# Mutating a helical minibinder against a nucleoside-diphosphate kinase

The starting design was a 66-residue minibinder that laid two helices against its target, the nucleoside-diphosphate kinase from Bacteria division Kazan-3B-28. All structures and effects on binding described here were computed, and none was measured in a laboratory.

Target sequence: MERSFVMLKPDALKRGLADKIIKRFTDAGLSITAQKKMTASQEIVEQHYPIDDEDYVIGLGHKDTSNLSETEKTEIYDKNMFIIKAMHKFMRSGPVIAMIIEGPKGTIKKIREIVGKTNPPEAAPGTIRGDFGEDSYEQADKEGRSVHNLVHASGTSAEAEREIKLWFPELAQK

Starting design: QDDEDDAKKKEMERLYKELFKKMDEFKKEKEETGGDDDDDPIARKLKAEIEELRKQLRHLAYELLN

Co-folded model of the target and the binder:
């Protein structure tokens, strides 16, 4: 059994897409085992993408950065910090729906396939972002903001468990 | 899933190596020519390449974070 964290972003709620998006997961045979509508605090978004951890900011949670010069670290840090702050701003621009979704082994990958590619014009027809997405990297770059792409979905099992603990602390640790 | 993230991490690593190479070439070109980017076709091309690499890295970062 495998579970993932999925969040409907403020653009999905503003456009009234929540029920349509949720149906895509349940039609695929996945179970939504927890769901809540909330407004994200600054504290929660800063824990979701932790800006106080320099190694996280430089590596985005993935890479050992020990071989980089200080000039190289500064370039990466400044650019990634801008991105993360833009994502914080967007996540807090309106209410979200946080969810725990469960299914058989492979569910994290299946959810990402249902959601589609991060840049909506590149997302295939039949995916959430392909069918409902209206934004693009091109438009977001012109406006100096993060892309508005409807849904966040955890990328790995470790990421899913961390995000579940963060967004659903009331369900953790009994 | 880990395979897709590994591929994205490798692509980011490749792009950073290229970015830092181009940034170093741009710095050397400015030191050699007295530093007016608009009047120097080599500096102008390097600046455009740097901005394109920064764009590609930004988009990969969104993919890792979404």
């Amino acid at each position: 059994m495998e579970r993932s964290f999925v969040m409907l972003k403020p653009d999905a709620l503003k456009r009234g897409l929540a029920d349509k998006i949720i149906k895509r997961f349940t039609d695929a045979g996945l179970s939504i085992t927890a769901q809540k509508k909330m407004t994200a605090s600054q504290e929660i978004v800063e824990q979701h993408y932790p800006i106080d951890d320099e190694d996280y900011v430089i590596g985005l949670g993935h890479k050992d950065t020990s071989n980089l010069s200080e000039t190289e670290k500064t370039e990466i840090y400044d650019k990634n910090m801008f991105i993360i702050k833009a994502m914080h701003k967007f996540m807090r621009s309106g209410p979200v729906i946080a969810m725990i979704i469960e299914g058989p082994k492979g569910t994290i990958k299946k959810i990402r396939e249902i959601v589609g590619k991060t840049n909506p014009p590149e997302a295939a027809p039949g995916t959430i972002r392909g069918d409902f997405g209206e934004d693009s990297y091109e438009q977001a770059d012109k406006e100096g903001r993060s892309v508005h792409n409807l849904v966040h979905a955890s990328g790995t099992s470790a990421e899913a468990e961390r995000e579940i603990k963060l967004w659903f602390p009331e369900l953790a640790q009994k | 899933q880990d395979d897709e993230d590994d591929a994205k991490k490798k692509e980011m690593e490749r792009l950073y190596k290229e970015l830092f190479k181009k940034m170093d070439e741009f710095k050397k070109e400015k030191e050699e020519t007295g530093g007016d980017d608009d009047d120097d076709p080599i500096a102008r091309k390097l600046k455009a390449e740097i901005e394109e690499l920064r764009k590609q890295l930004r988009h990969l970062a969104y993919e890792l974070l979404n």

On the binder's first helix, Tyr16, Leu19, Phe20 and Met23 covered a helical patch formed by target Glu72, Glu75 and Ile76. On the second, Arg54 and Arg58 formed salt bridges with target Glu75 and Asp141, respectively. The binder's C-terminal end reached in among target Tyr49, Leu60, Met87 and Tyr137. Each variant was compared with the parent sequence, meaning the best design up to that point.

## Glu4Asp, Tyr62Glu, Leu64Phe and Leu65Val

Binder Tyr62 lay against target Ile83, Met87 and Tyr137, and Leu65 also reached Met87. Binder Leu64 touched target His62, while Glu4 grazed target Arg112. In the prediction, the changes seemed to do little, so the parent stayed. Both Met87 contacts disappeared, but Glu62 hydrogen-bonded to the backbone of target Val147 and Phe64 met target Leu60, perhaps compensating.

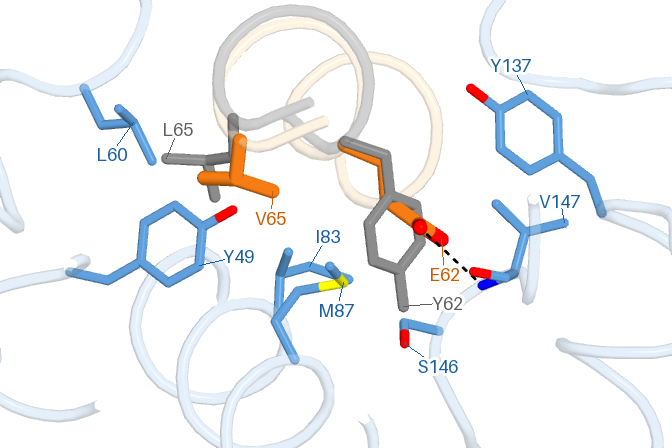
Tyr62Glu and Leu65Val, with old side chains gray, new ones orange, and target residues including Tyr49, Met87 and Val147 blue. Here and below, any dashes link polar atoms that lie close in one sampled model; some don't hold up in repeat predictions, and the text doesn't count them.

## Asp5His, Ala61Phe, Leu64Thr and Leu65Ile

Binder Asp5 and Ala61 only brushed the kinase, whereas Leu64 met target His62 and Leu65 met target Tyr49, Leu60 and Met87. With these mutations made, predicted binding was comparable, and the parent was retained. Phe61 reached target Asn80, Ile83 and Ile84, a gain possibly cancelled as Thr64 disengaged and position 65 lost its backbone hydrogen bond to target Tyr49.

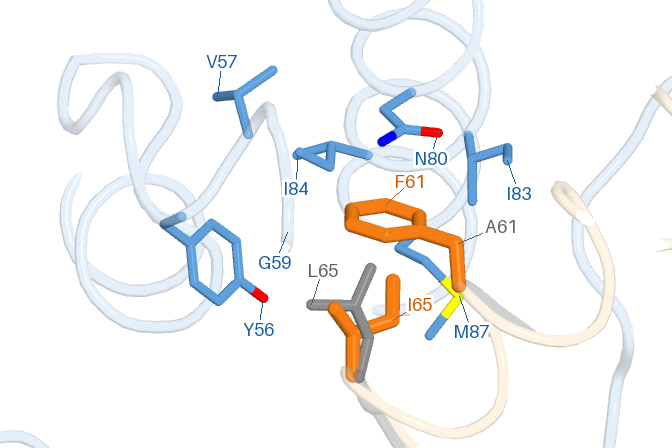
Leu65Ile and Ala61Phe with target Tyr56, Asn80, Ile83 and Ile84.

## Gln1Gly, Glu63Asn, Leu65Asp and Asn66Trp

Binder Gln1 touched target Arg112, while Glu63, Leu65 and Asn66 hydrogen-bonded to target Tyr137, Tyr49 and Lys9, respectively. Applied to this binder, the set was predicted to be neutral and was not kept. The binder shifted, and its last two residues apparently traded roles: Trp66 took the leucine's hydrophobic site, while Asp65 paired with target Arg112 and Arg129.

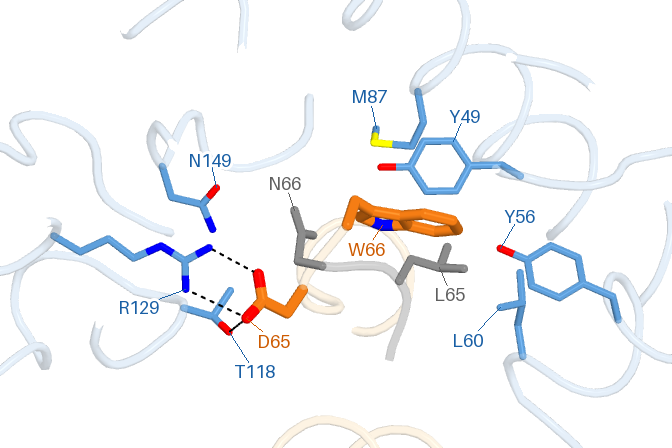
Asn66Trp and Leu65Asp with target Tyr49, Leu60, Met87 and Arg129.

## Lys9Gln, Arg58Lys, His59Tyr and Tyr62Lys

Binder Lys9 touched target His62, Arg58 and His59 engaged target Asp141, and Tyr62 reached target Met87. These changes seemed to hurt predicted binding badly. Lys58, Tyr59 and Lys62 all engaged Asp141, but position 62 left Met87, and binder Glu63 lost its hydrogen bond to target Tyr137. An extra salt bridge probably could not repay the disturbed fit.

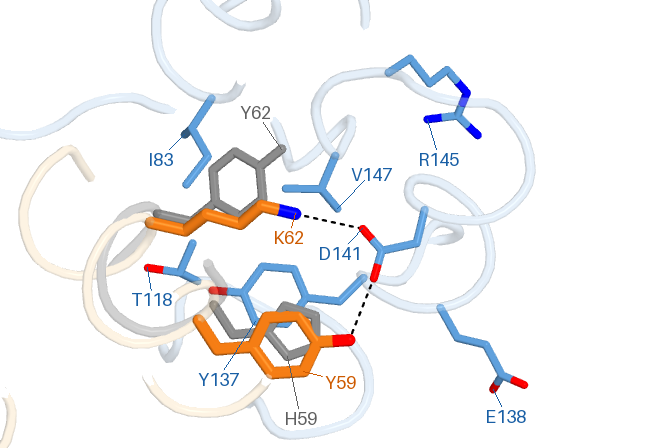
Tyr62Lys and His59Tyr with target Ile83, Tyr137 and Asp141.

## Arg54Phe, Tyr62Gly, Glu63Asp and Leu65Ile

Binder Arg54 paired with target Glu75, Tyr62 and Leu65 shared target Met87, and Glu63 bonded to target Tyr137. With these substitutions, binding was expected to be far poorer. Phe54 could not form the salt bridge, and Gly62 surrendered nearly all the tyrosine's packing. Either loss could have mattered, as could glycine's tendency to loosen a helix.

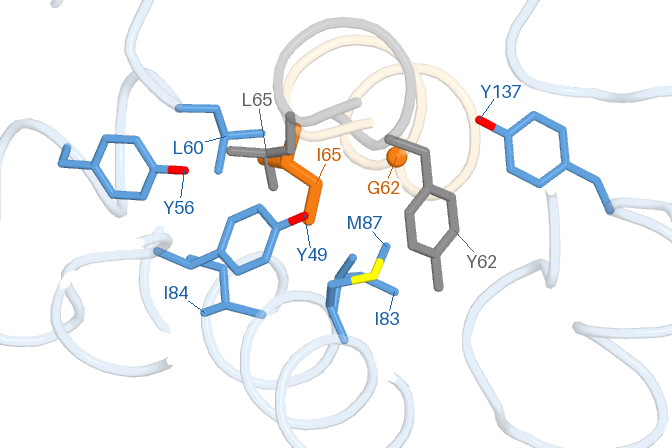
Leu65Ile and Tyr62Gly with target Tyr49, Leu60, Ile83 and Tyr137.

## Asp5Asn, Phe20His, Arg54Leu and Asn66Tyr

Binder Phe20 and Arg54 converged on target Glu75, Asn66 bonded to target Lys9, and Asp5 was peripheral. In this binder, the combination was predicted to be strongly detrimental. His20 slid toward target Thr71 and Glu72, and Leu54 lost the salt bridge. New packing between Tyr66 and target Met87 and Val147 apparently did not make up for this.

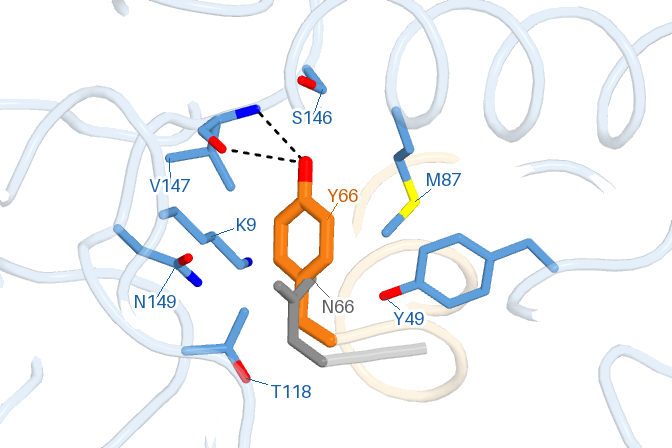
Asn66Tyr with target Lys9, Met87, Val147 and Asn149.

## Glu4Ser, Arg58Gln, Tyr62Phe and Leu64Lys

Binder Arg58 paired with target Asp141, and Tyr62 bonded to the backbone of target Arg145. Leu64 touched target His62, while Glu4 made little contact. The changes seemed to hurt modelled binding. Phe62 preserved the ring's packing without its hydrogen bond, and Gln58 offered Asp141 only an uncharged partner, so weaker polar interactions were a plausible cause.

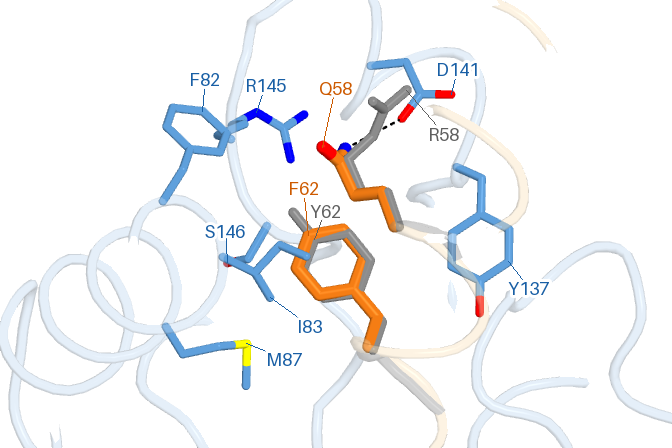
Tyr62Phe and Arg58Gln with target Ile83, Asp141 and Arg145.

## Lys9Phe, Leu19Ala, Phe20Leu and Glu63Asp

Binder Leu19 and Phe20 rested on the target helix around Glu75, Lys9 on target His62, and Glu63 on target Thr118. Once these mutations were made, predicted binding was much poorer. Neither Ala19 nor Leu20 held a steady contact, the binder moved, and its Tyr16 left target Ile76. The smaller side chains probably no longer seated the first helix.

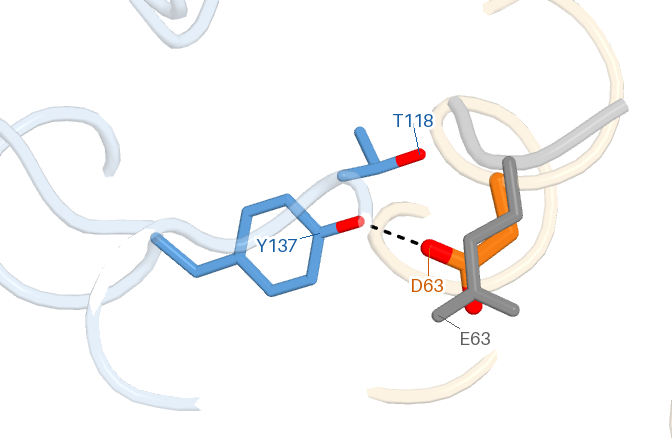
Glu63Asp with target Thr118 and Tyr137.

## Lys9Gln, Glu13Gln, Ala61Leu and Tyr62Gln

Binder Lys9 touched target His62 and Tyr62 lay against target Ile83 and Tyr137, while Glu13 and Ala61 scarcely reached the kinase. Applied together, the mutations were predicted to be beneficial, and this variant became the parent sequence.

Leu61 packed against target Leu60, Asn80 and Ile83, a largely hydrophobic surface that alanine had only skimmed. Gln13 and Gln62 hydrogen-bonded to the target backbone at Lys63 and Val147, respectively. Fuller packing and uncharged polar contacts may both have helped, although no mutation was tested alone.

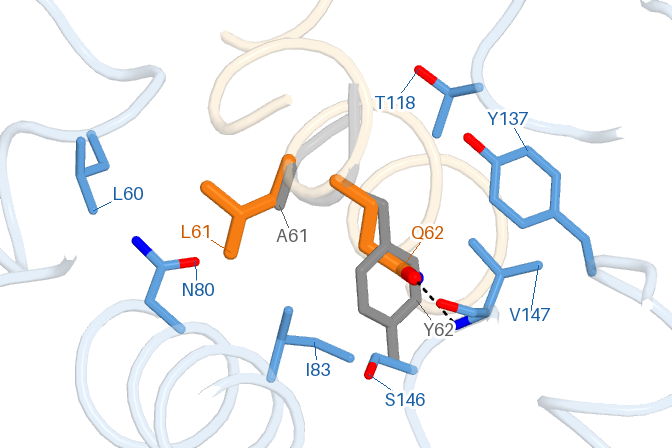
Tyr62Gln and Ala61Leu with target Leu60, Asn80, Ile83 and Val147.

## Asp5Glu, Gln13Asn, Phe20Tyr and Arg58Lys

In the new parent, Gln13 bonded to target Lys63, Phe20 covered target Glu75, Arg58 paired with target Asp141, and Asp5 grazed target Thr156. These conservative changes seemed to hurt in the prediction. Lys58 kept the salt bridge, but the shorter Asn13 lost the hydrogen bond and Tyr20 left Glu75, suggesting that exact reach and shape mattered.

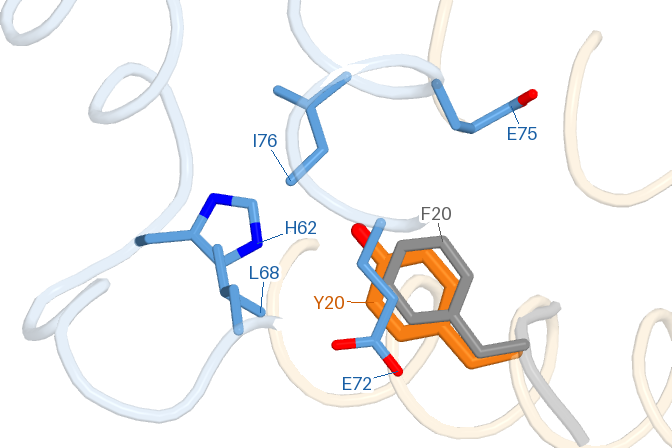
Phe20Tyr with target Glu72, Glu75 and Ile76.

## Gln9Ala, Gln13Glu, Arg58Leu and Gln62Glu

Binder Gln9 and Gln13 faced the target loop around His62, Arg58 paired with target Asp141, and Gln62 touched target Tyr137. With these replacements, binding was expected to be poorer. Leu58 found target Phe82 but gave up the salt bridge, and Glu13 lost its grip on the loop. Added hydrophobic contact apparently could not replace those polar interactions.

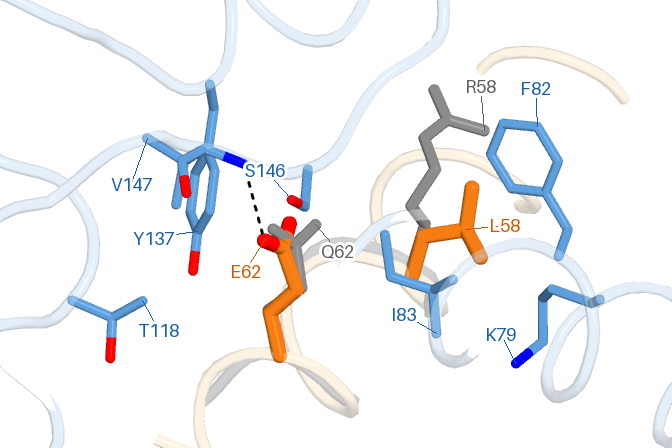
Gln62Glu and Arg58Leu with target Lys79, Phe82, Ile83 and Val147.

## Asp2Ser, Lys8Ile, Tyr16Phe and Glu63Asp

Binder Tyr16 and Glu63 hydrogen-bonded to target Asn80 and Tyr137, respectively, while Asp2 and Lys8 made little or no contact. On this parent, the set was predicted to be neutral and was not adopted. Phe16 still lay against target His62 and Ile76, and Asp63 still bonded to Tyr137. The ring at position 16 therefore looked more important than its hydroxyl.

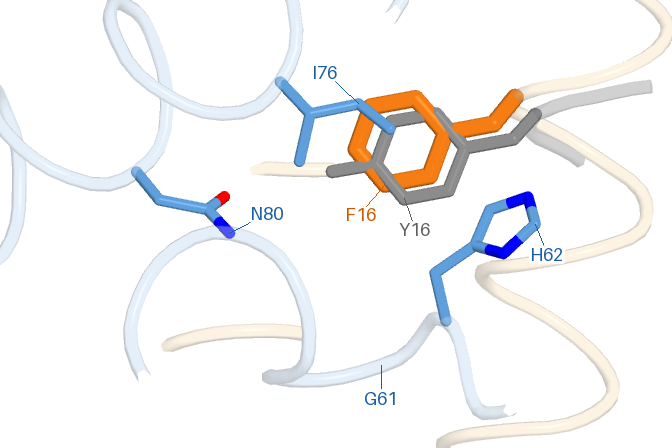
Tyr16Phe with target His62, Ile76 and Asn80.

## Met12Gln, Tyr16Val, Arg58Lys and Asn66Glu

Binder Met12 touched target Gly61, and Tyr16 spanned target His62, Ile76 and Asn80. Arg58 and Asn66 engaged target Asp141 and Lys9, respectively. The changes seemed to weaken computed binding. Glu66 gained salt bridges to target Lys9 and Arg129, but Val16 retained only Ile76 and Gln12 hardly touched anything. Thinner packing along the first helix may have outweighed the gain.

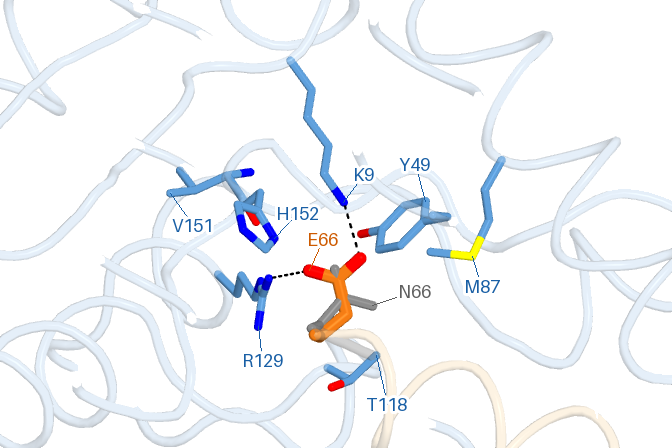
Asn66Glu with target Lys9, Thr118 and Arg129.

## Leu19Ser, Phe20Ala, Arg54Phe and Leu64Tyr

Binder Leu19, Phe20 and Arg54 all met target Glu75, while Leu64 skimmed target Leu60. With the mutations in place, predicted binding was far poorer. Ser19 and Ala20 largely fell out of contact, and Phe54 touched only target Lys79. Stripping both packing and charge pairing from one patch was the likely cause.

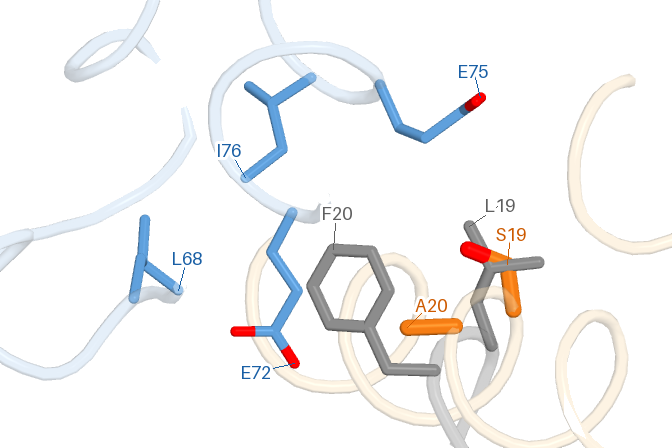
Phe20Ala and Leu19Ser with target Glu72, Glu75 and Ile76.

## Met12Tyr, Leu19Ser, Phe20Met and Lys55Leu

Binder Met12 sat on target Gly61, Leu19 and Phe20 covered target Glu75, and Lys55 grazed target Asp141. Applied to this binder, the mutations were predicted to be detrimental. Tyr12 added a hydrogen bond to target Asn80 and Leu55 settled against Asp141. However, binder positions 19, 20 and 23 all lost their packing on Glu75, which again implicated that patch.

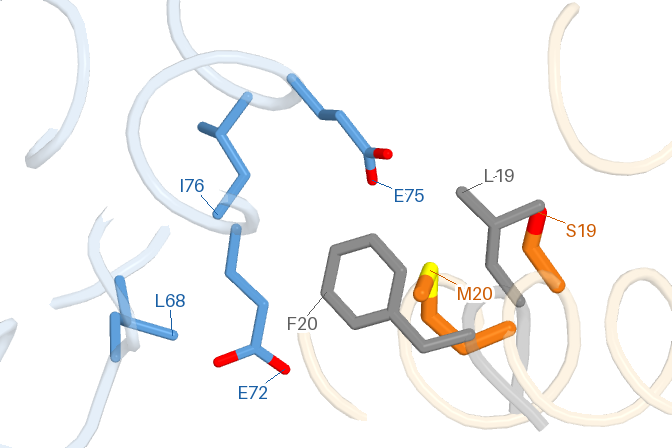
Phe20Met and Leu19Ser with target Glu72, Glu75 and Ile76.

## Asp5Gln, Lys17Asn, Lys28Ala and Glu29Gln

Binder Asp5 brushed target Thr156, and Lys17, Lys28 and Glu29 had no steady partner on the kinase. The changes seemed to help predicted binding, and the variant became the parent sequence.

Gln5 lay against target Gly155 and Thr156, and Asn17 hydrogen-bonded to target His62. The binder's unchanged Gln9 now bonded to the backbone of target Gly59 and Leu60. The benefit plausibly came from extending the interface around an intact core, though indirect effects of Ala28 and Gln29 could not be excluded.

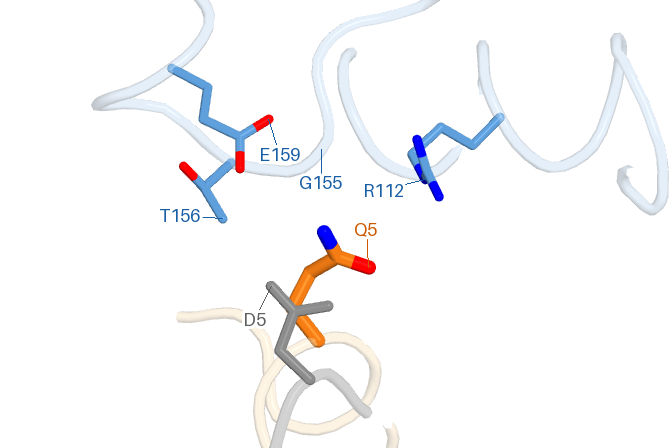
Asp5Gln with target Arg112, Gly155 and Thr156.

## Gln13Tyr, Phe20Thr, Arg54His and Asn66Gln

Binder Gln13 bonded to the target backbone at Gly61 and Lys63, Phe20 and Arg54 held target Glu75, and Asn66 made only glancing contacts. With these mutations, binding was expected to be much poorer. Tyr13 lost the hydrogen bonds, Thr20 kept only target Glu72, and His54 formed no salt bridge. Gln66 remained loosely engaged, so the other mutations were likelier causes.

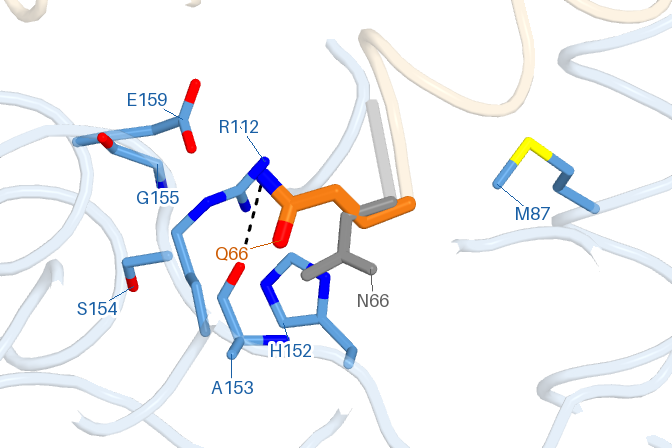
Asn66Gln with target Met87, Arg112, His152 and Ala153.

## Met12Gln, Tyr16Ala, Arg58Trp and His59Val

Binder Met12 and Tyr16 rested on target Gly61, while Arg58 and His59 held target Asp141. On this parent, the set was predicted to be severely detrimental. The binder could not be placed reliably, so no new contacts could explain the result, although the mutations had removed interface side chains from both helices.

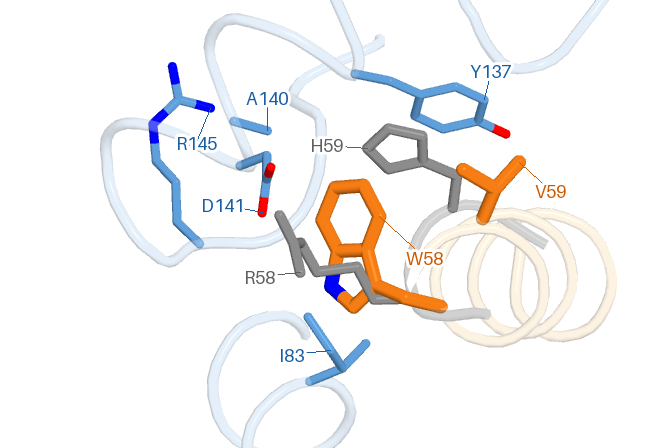
Arg58Trp and His59Val with target Ile83, Tyr137 and Asp141.

## The resulting design and what the target wants

The best design carried Lys9Gln, Glu13Gln, Ala61Leu and Tyr62Gln, followed by Asp5Gln, Lys17Asn, Lys28Ala and Glu29Gln. It was predicted to bind better than the starting design, and its interface was modelled with confidence.

Final sequence: QDDEQDAKQKEMQRLYNELFKKMDEFKAQKEETGGDDDDDPIARKLKAEIEELRKQLRHLLQELLN

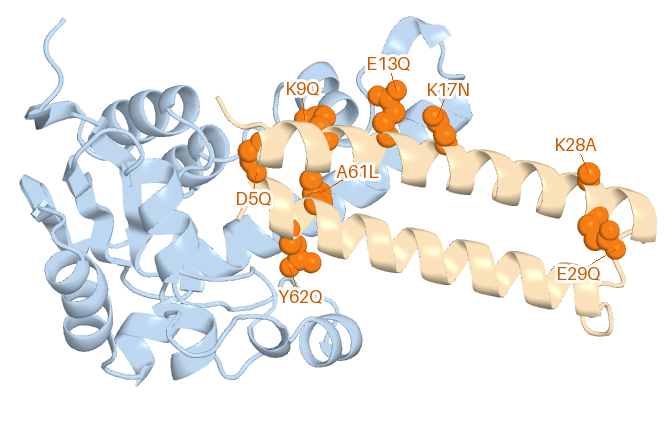
The final complex, with the target pale blue, the binder pale orange, and side chains that differ from the start as orange spheres.

Because mutations came in groups, the preferences at single positions remain inferences. The predictions favored keeping binder Phe20, flanked by Leu19 and an aromatic ring at 16, against the target helix bearing Glu75 and Ile76. They also favored Arg54 opposite target Glu75, and Arg58 with His59 opposite target Asp141. Every variant that replaced Phe20, Arg54 or Arg58 fared worse, even when the substitution was conservative.

Around that core, the predictions favored leucine at binder position 61 against target Leu60 and Ile83, and glutamine at 62 within reach of the target backbone. Neutral amides at binder positions 5, 9, 13 and 17 suited the kinase's loops, while positions 63 to 66 tolerated several changes without evident gain. The changes to avoid were shrinking the first helix's hydrophobic face, putting glycine or lysine at binder position 62, and trading either arginine's salt bridge for hydrophobic bulk.